The target is the UPF0223 protein SZO_10560 from Streptococcus equi subsp. zooepidemicus.

Target sequence: MSDHYHYPLDVSWSTEEITSVLHFLNQVELAYEAKVGAEELLKSYAAYKEIVRSKSQEKQIDREFQQASGYSTYQAVKKAREIEKGFFSLGR

Starting antibody Fv, numbered sequentially along each chain: VH: EVQLVQSGAEVKKPGSSVKVSCKASGYTFSRSALSWVRQAPGQGLEWMGEIIIYYGVTYYAQKFQGRVTITADESTSTAYMELSSLRSEDTAVYYCARVYGFFSGFGYWGQGTLVTVSS VL: NFMLTQPHSVSESPGKTVTISCTRSSGSIERTIVQWYQQRPGSAPTTVIYRNDKRPSGVPDRFSGSIDSSSNSASLTISGLKTEDEADYYCQSFDVYLFRIVFGGGTKLTVL

The two are predicted to dock like this:
């Protein structure tokens, strides 16, 4: 896994849209690297889905992010939905 | 192999502006983020702001909001930090640093640029 | 927003082990990612630990990072101290809600 990676963003997004997407991706990073709150992750995911509305775009971002970082947005959201409240880690 | 080479030291008067450059090589400049961090004599590290280069998105520390401007020129692989309305307390070494991802931390640092503000 | 607090200085003898703490003022240290930088006098900082406990290529394995939830702190541990380890050490994290980098105040390590 590269020590330096870039997030899969879209050049057409505004600063606010990019910030929302980065906030969600940071929550996914925290799920793997530390601990993350399920409610916080799901809130950031909801904001992310307002920007990334297409299923195909979401799948593209998940593949690119996982290829670059090793972290799965899908697995992080799945785990957060499963527990709904509280804190979790997916571990390294 | 990754290098961040900064412009030379500067002596400035209060009220003026300074623009420090940071030329990157050895990696894909446009696909990364770059931060500016300063260090006053005998003091700790202080984050000033960051640019996500490809997207042209900037984030600034509140302390510097309105006085600092961070830009990048992809054609020359060079980032810039301009600080205006200089005061004596802005005397510091200014560093550019390449960020892991966009916000995690810094993997590579420039050599630093001393900016001295004196009357 | 939060602060990261480090001891101002620590000292220890060559061959011994030192631990430098980095305490988060509000919110849980477990909910952030911590980096550590070494800065020798007159030089730019260099990264010795990233993502809590990982070492960049070229950093000796006697440098290690850890998180302690009970004290709400991160720690940098340097074993087998050498005189070249004498430097200032900074912890750093990221506040995603304010989109800003947070540095600790720095710790001067003296190797006697």
């Amino acid at each position: 896994m590269s020590d330096h990676y870039h997030y899969p963003l879209d050049v057409s997004w505004s600063t606010e849209e990019i910030t929302s997407v980065l906030h969600f991706l940071n929550q996914v990073e925290l799920a793997y690297e530390a601990k993350v709150g399920a409610e916080e992750l799901l809130k950031s995911y909801a904001a992310y889905k307002e920007i990334v509305r297409s299923k195909s775009q979401e799948k593209q971002i998940d593949r690119e992010f996982q290829q670059a970082s090793g972290y799965s947005t899908y697995q992080a959201v799945k785990k957060a939905r499963e527990i709904e409240k509280g804190f979790f880690s997916l571990g390294r | 192999e990754v290098q961040l080479v900064q412009s030379g030291a500067e002596v400035k008067k209060p009220g003026s502006s300074v623009k420090v450059s940071c030329k990157a090589s050895g990696y894909t400049f446009s696909r990364s983020a770059l931060s500016w961090v300063r260090q006053a004599p005998g003091q700790g590290l202080e984050w000033m702001g960051e640019i996500i280069i490809y997207y042209g998105v900037t984030y600034y520390a509140q302390k510097f909001q309105g006085r600092v401007t961070i830009t990048a020129d992809e054609s020359t692989s060079t980032a810039y930090m301009e600080l205006s309305s200089l005061r004596s307390e802005d005397t510091a070494v200014y560093y550019c640093a390449r960020v892991y991802g966009f916000f995690s931390g810094f993997g590579y640092w420039g050599q630093g640029t001393l900016v001295t503000v004196s009357s | 927003n939060f602060m990261l607090t480090q001891p101002h200085s620590v000292s220890e003898s060559p061959g011994k082990t030192v631990t430098i703490s980095c305490t988060r003022s509000s919110g849980s240290i477990e909910r952030t990612i911590v980096q550590w930088y070494q800065q020798r006098p007159g030089s730019a900082p260099t990264t010795v630990i990233y993502r809590n406990d990982k070492r960049p290529s070229g950093v000796p394995d006697r440098f290690s990072g850890s998180i302690d939830s009970s004290s709400n702190s991160a720690s940098l541990t340097i074993s087998g101290l050498k005189t070249e380890d004498e430097a200032d050490y900074y912890c750093q994290s990221f506040d995603v809600y304010l989109f800003r980098i947070v540095f600790g105040g720095g710790t001067k390590l003296t190797v006697l």

Every structure and binding outcome here is a computed prediction, not a measurement.

## Light R31A/F94Y

Light Arg31 lies against target Lys35 and Phe87 and forms a salt bridge with Glu40, while light Phe94 touches target Asn26. Would R31A/F94Y impair recognition?

Yes, predicted recognition suffers. Light Tyr94 adds a hydrogen bond to target Asn26, but light Ala31 reaches only Phe87. The lost salt bridge may be the cost, though the two edits cannot be separated.

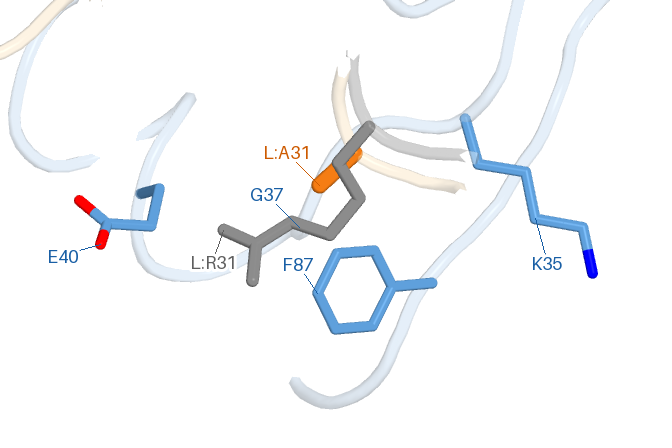
Light R31A near target Lys35, Glu40 and Phe87, with the old side chain gray, the new one orange and target residues blue. These views use one predicted model apiece and draw its polar contacts as dashes; only those that persist from model to model count as bonds in the text.

## Heavy Y59H

Heavy Tyr59 hydrogen-bonds to target Thr19. How does Y59H change binding?

It erodes predicted binding. Histidine only grazes Thr19, probably because it is too short to replace the tyrosine hydroxyl.

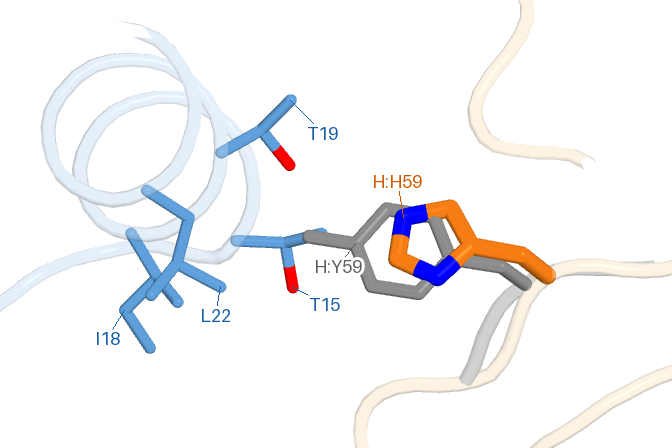
Heavy Y59H near target Thr15, Ile18, Thr19 and Leu22.

## Light T32S

Light Thr32 brushes target Leu30 and Ala34. Is the T32S variant at least as good as the best design so far?

Yes, it is predicted to surpass it, and the edit is carried forward. Serine makes the same faint contacts, and heavy Ala33 now meets target Tyr7. The local contacts do not explain the gain.

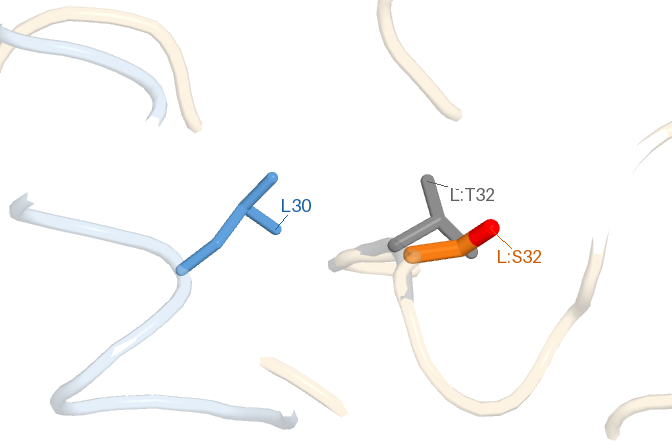
Light T32S beside target Leu30.

## Heavy F102I/F103W

Heavy Phe102 now rests on target Tyr7, Pro8 and Phe65, with a backbone hydrogen bond to Tyr7. Heavy Phe103 touches target Leu22 and Asn26. Is it true that F102I/F103W harms recognition?

True, according to the prediction. Isoleucine keeps the backbone bond and contacts target Tyr5, Tyr7, Leu25, Asn26 and Glu29. Tryptophan meets target Asn26, Glu29 and Leu30 and hydrogen-bonds to Glu33. Despite these contacts, the reshaped loop may fit less well, through either edit.

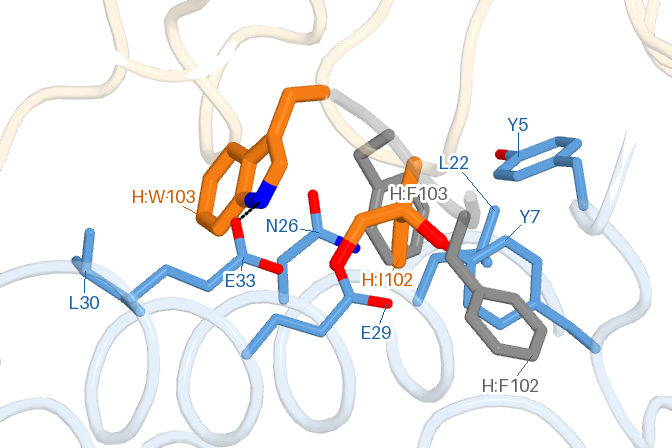
Heavy F102I/F103W among target Tyr7, Asn26, Glu29 and Glu33.

## Heavy R31F

Heavy Arg31 leans on target His6. What does R31F do to binding?

Modelled binding weakens. Phenylalanine still touches His6, so the loss may reflect a preference for a polar side chain here.

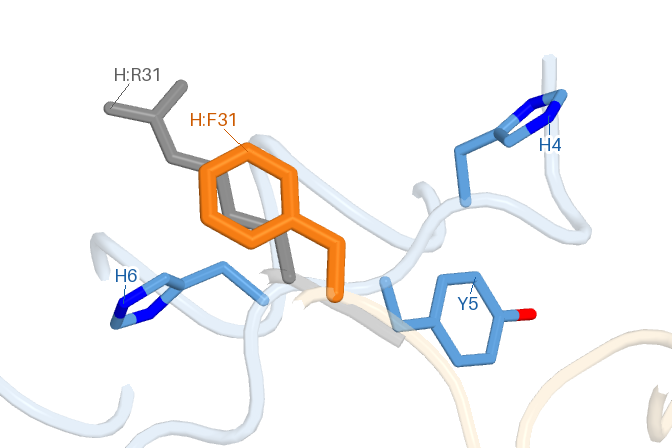
Heavy R31F near target His4, Tyr5 and His6.

## Heavy F102L

Return to heavy Phe102, against target Tyr7, Pro8 and Phe65. Does F102L alone measure up to the best design so far?

No, it is predicted to fall short. Leucine contacts target Tyr5, Tyr7, Leu25 and Phe65, and its backbone bonds to both tyrosines. This aromatic patch seems to prefer a flat ring to a branched chain, which also fits the isoleucine variant.

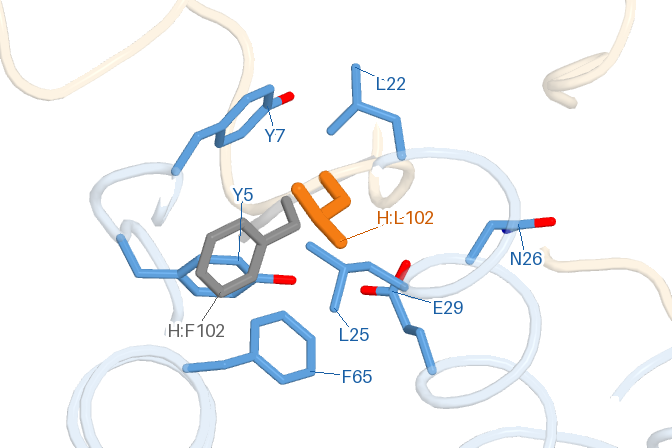
Heavy F102L among target Tyr5, Tyr7, Leu25 and Phe65.

## Heavy F103M

Next door, heavy Phe103 sits on target Leu22 and Asn26. Would F103M impair recognition?

No, predicted recognition stays about steady, and the edit is not kept. Methionine gives up both contacts and only skims target Tyr7, suggesting that this ring contributes little.

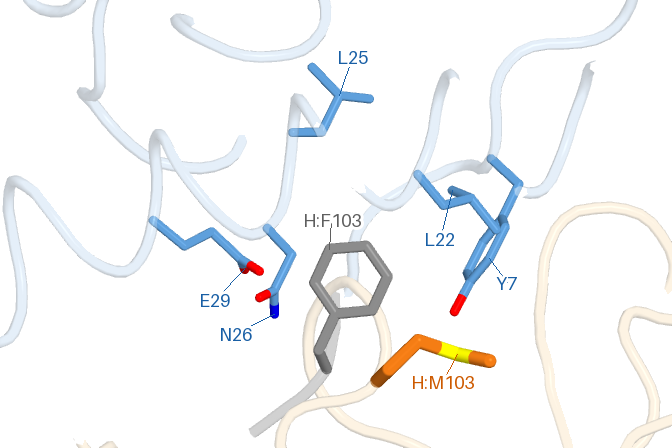
Heavy F103M near target Tyr7, Leu22 and Asn26.

## Heavy S32Q

Heavy Ser32 scarcely reaches target Tyr7. How does binding respond to S32Q?

Computed binding declines. Glutamine hydrogen-bonds to the backbone of target Asp3 and Tyr5, but heavy Ala33, Phe102 and Phe103 lose their respective contacts with target Tyr7, Phe65 and Asn26. The longer side chain may unsettle its neighbours.

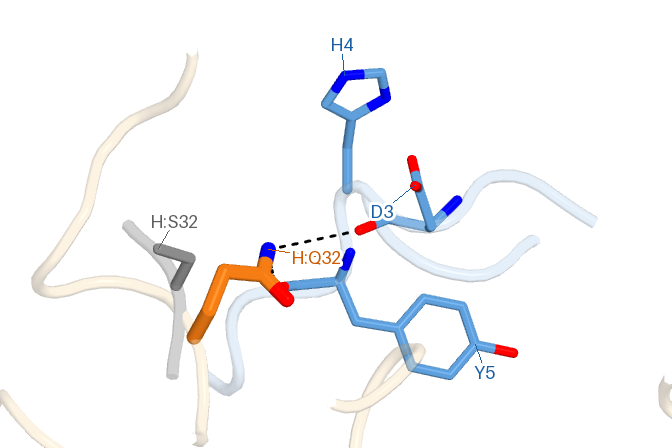
Heavy S32Q beside target Asp3, His4 and Tyr5.

## Heavy F103Y

F103Y adds a hydroxyl to heavy Phe103, the ring against target Leu22 and Asn26. Does this variant at least equal the best design so far?

Yes, it roughly matches it in the prediction, without replacing it. Tyrosine touches target Tyr7 and Leu22. Its hydroxyl gains no bond to the target, which may be why little changes.

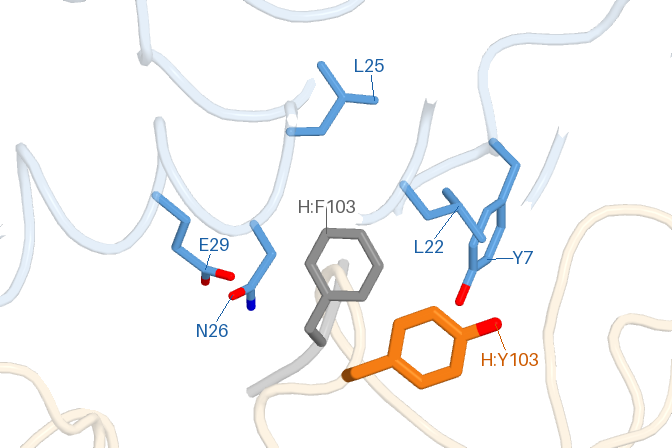
Heavy F103Y near target Tyr7, Leu22 and Asn26.

## Light R31E

Light Arg31 lies along target Lys35 and Phe87. Would R31E hurt recognition?

Yes, predicted recognition falls sharply. Glutamate keeps both contacts, so charge is the likely cause: it puts an acid near target Glu40, the arginine's partner in the starting design. That would also fit the milder loss in the variant with neutral alanine.

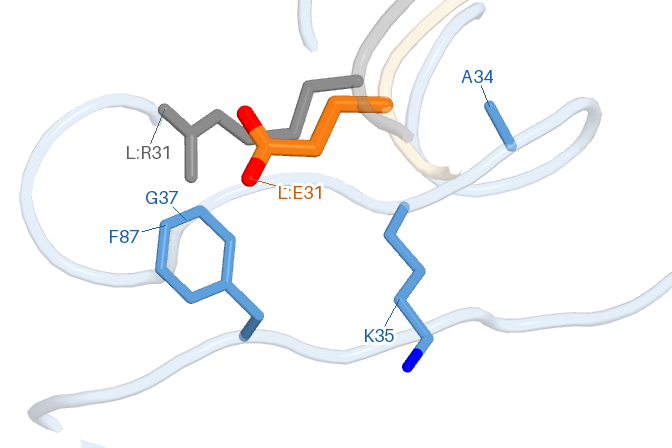
Light R31E near target Lys35 and Phe87.

## Heavy F103R

F103R puts a positive charge where heavy Phe103 meets target Leu22 and Asn26. What happens to binding?

Predicted binding improves, and the edit is carried forward. Arginine only grazes target Tyr7, while light Arg51 gains a salt bridge to target Glu33. Direct contacts do not explain the result. Attraction to nearby target Glu29 and Glu33 might, since neutral methionine and tyrosine bring no gain.

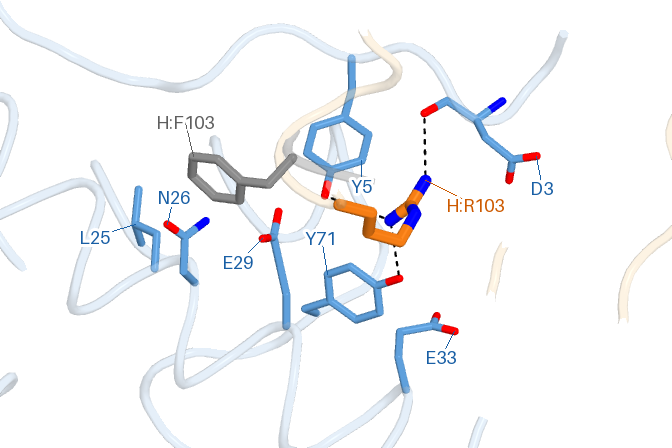
Heavy F103R near target Asp3, Asn26, Glu29 and Glu33.

## Heavy Y100E/R103H

Heavy Tyr100 covers target Asp3 and His4, and heavy Arg103 skims target Tyr7. Does Y100E/R103H clear the bar set by the best design so far?

No, its modelled binding is weaker. Glutamate touches only target Met1, and histidine brushes target Tyr7 and Glu29. The antibody shifts, pulling heavy Tyr55 off target Leu9 and Asp10. Losing the ring, the positive charge or both could be responsible.

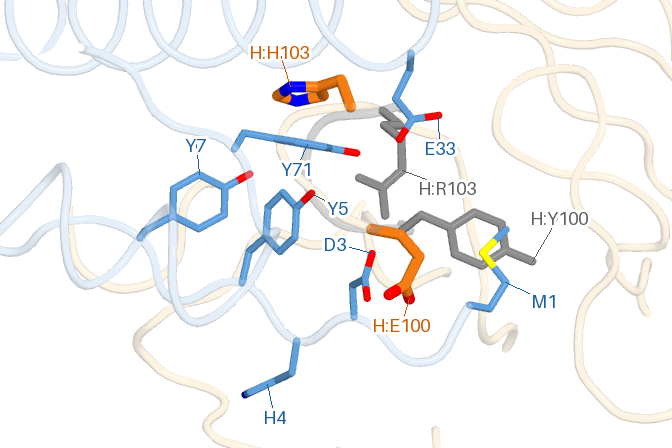
Heavy Y100E/R103H near target Met1, Asp3, His4 and Tyr7.

## Light F99R

Light Phe99 contacts target Thr19 and Leu22. Is it true that F99R impairs recognition?

Not true: predicted recognition improves slightly, and the edit stays. Arginine leaves Thr19, keeps Leu22 and hydrogen-bonds to target Asn26, while light Tyr97 gains a bond to target Gln27. A long stem with a polar tip seems to suit this partly polar helix face.

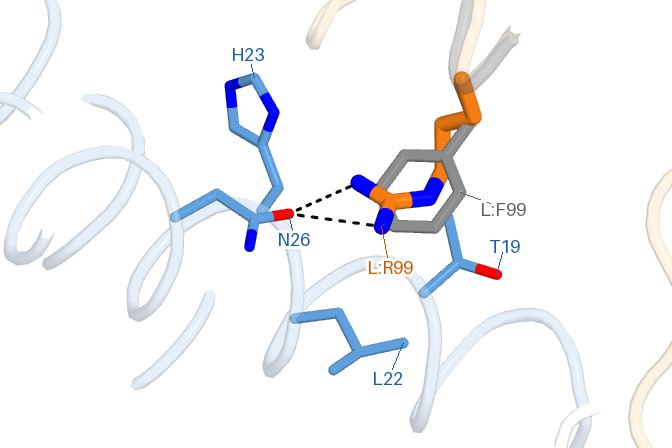
Light F99R against target Thr19, Leu22, His23 and Asn26.

## Heavy G101F

The backbone of heavy Gly101 hydrogen-bonds to target Asp3 and Tyr7. How does G101F alter binding?

It lowers predicted binding. Phenylalanine reaches target Tyr5, Ala68, Ser69 and Tyr71, but both bonds disappear. The antibody moves, and heavy Tyr54 and Tyr55 lose hold of target Val11 and Leu9, respectively. Glycine's small size probably lets the loop approach closely.

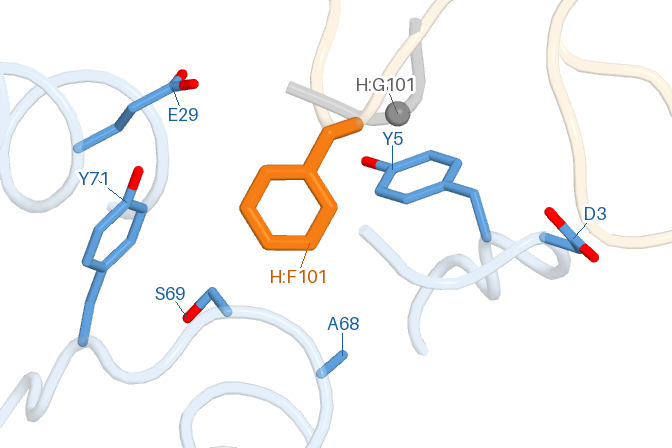
Heavy G101F near target Asp3, Tyr5, Ala68 and Tyr71.

## Heavy R31H

Heavy Arg31 now both touches and hydrogen-bonds to target His6. Can R31H keep pace with the best design so far?

Yes, the two are predicted to be about level, and arginine stays. Histidine keeps the contact without the bond, while heavy Tyr55 gains a bond to His6. Set beside the phenylalanine variant, this suggests that polarity matters more here than a full charge.

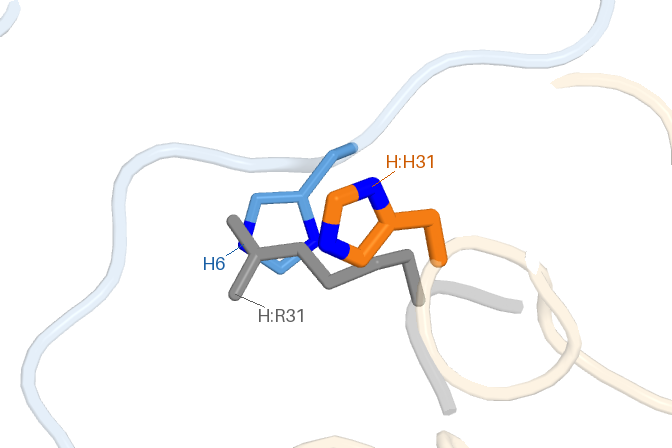
Heavy R31H beside target His6.

## Light S32T/V96I

Light Ser32 hardly touches target Ala34, and light Val96 rests on target His23 and Asn26. Would S32T/V96I weaken recognition?

No, predicted recognition improves, and both edits are kept. The restored threonine brushes target Leu30 and Ala34. Isoleucine retains valine's contacts, extends to target Gln27 and Leu30, and adds a backbone hydrogen bond to His23. Fuller coverage of the helix is a plausible reason, although V96I is never tested alone.

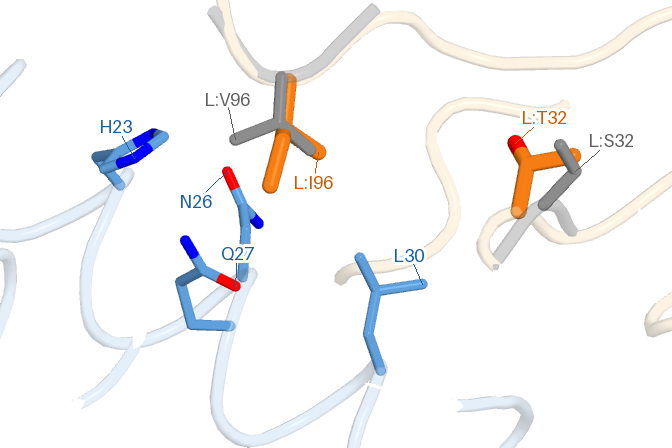
Light S32T/V96I near target His23, Asn26, Gln27 and Leu30.

## What does this target want?

The best design overall carries heavy F103R and light V96I/F99R, and is predicted to bind far better than the start.

Its sequence: VH: EVQLVQSGAEVKKPGSSVKVSCKASGYTFSRSALSWVRQAPGQGLEWMGEIIIYYGVTYYAQKFQGRVTITADESTSTAYMELSSLRSEDTAVYYCARVYGFRSGFGYWGQGTLVTVSS VL: NFMLTQPHSVSESPGKTVTISCTRSSGSIERTIVQWYQQRPGSAPTTVIYRNDKRPSGVPDRFSGSIDSSSNSASLTISGLKTEDEADYYCQSFDIYLRRIVFGGGTKLTVL

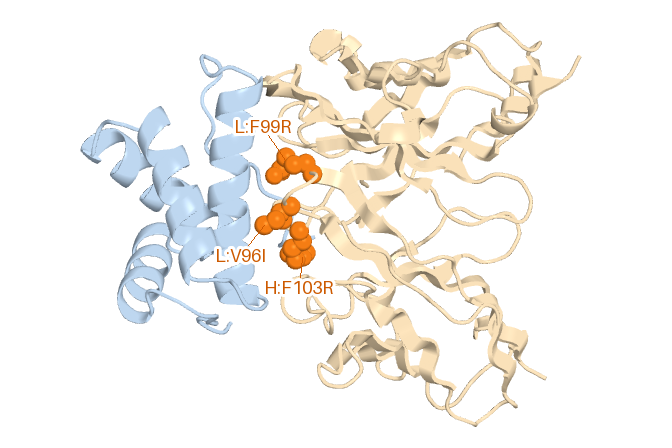
The final complex, with the target pale blue, the binder pale orange and side chains that differ from the start as orange spheres.

Along the target's N-terminal loop, the predictions favor an aromatic ring at heavy 102, glycine at heavy 101, a small residue at heavy 32 and a polar one at heavy 31. Heavy Tyr54, Tyr55 and Tyr100 also line this loop, while heavy Tyr59 reaches target Thr19 on the adjoining helix.

Around that helix, they favor arginine at heavy 103 and, slightly, at light 99, along with isoleucine at light 96 paired with threonine at light 32. Near target Glu40, they favor a positive charge at light 31.

They argue most strongly against an acid at light 31, and also against bulk at heavy 32 or 101, branched side chains at heavy 102 and a shorter histidine at heavy 59. New contacts often fail to improve predicted binding when they displace existing ones.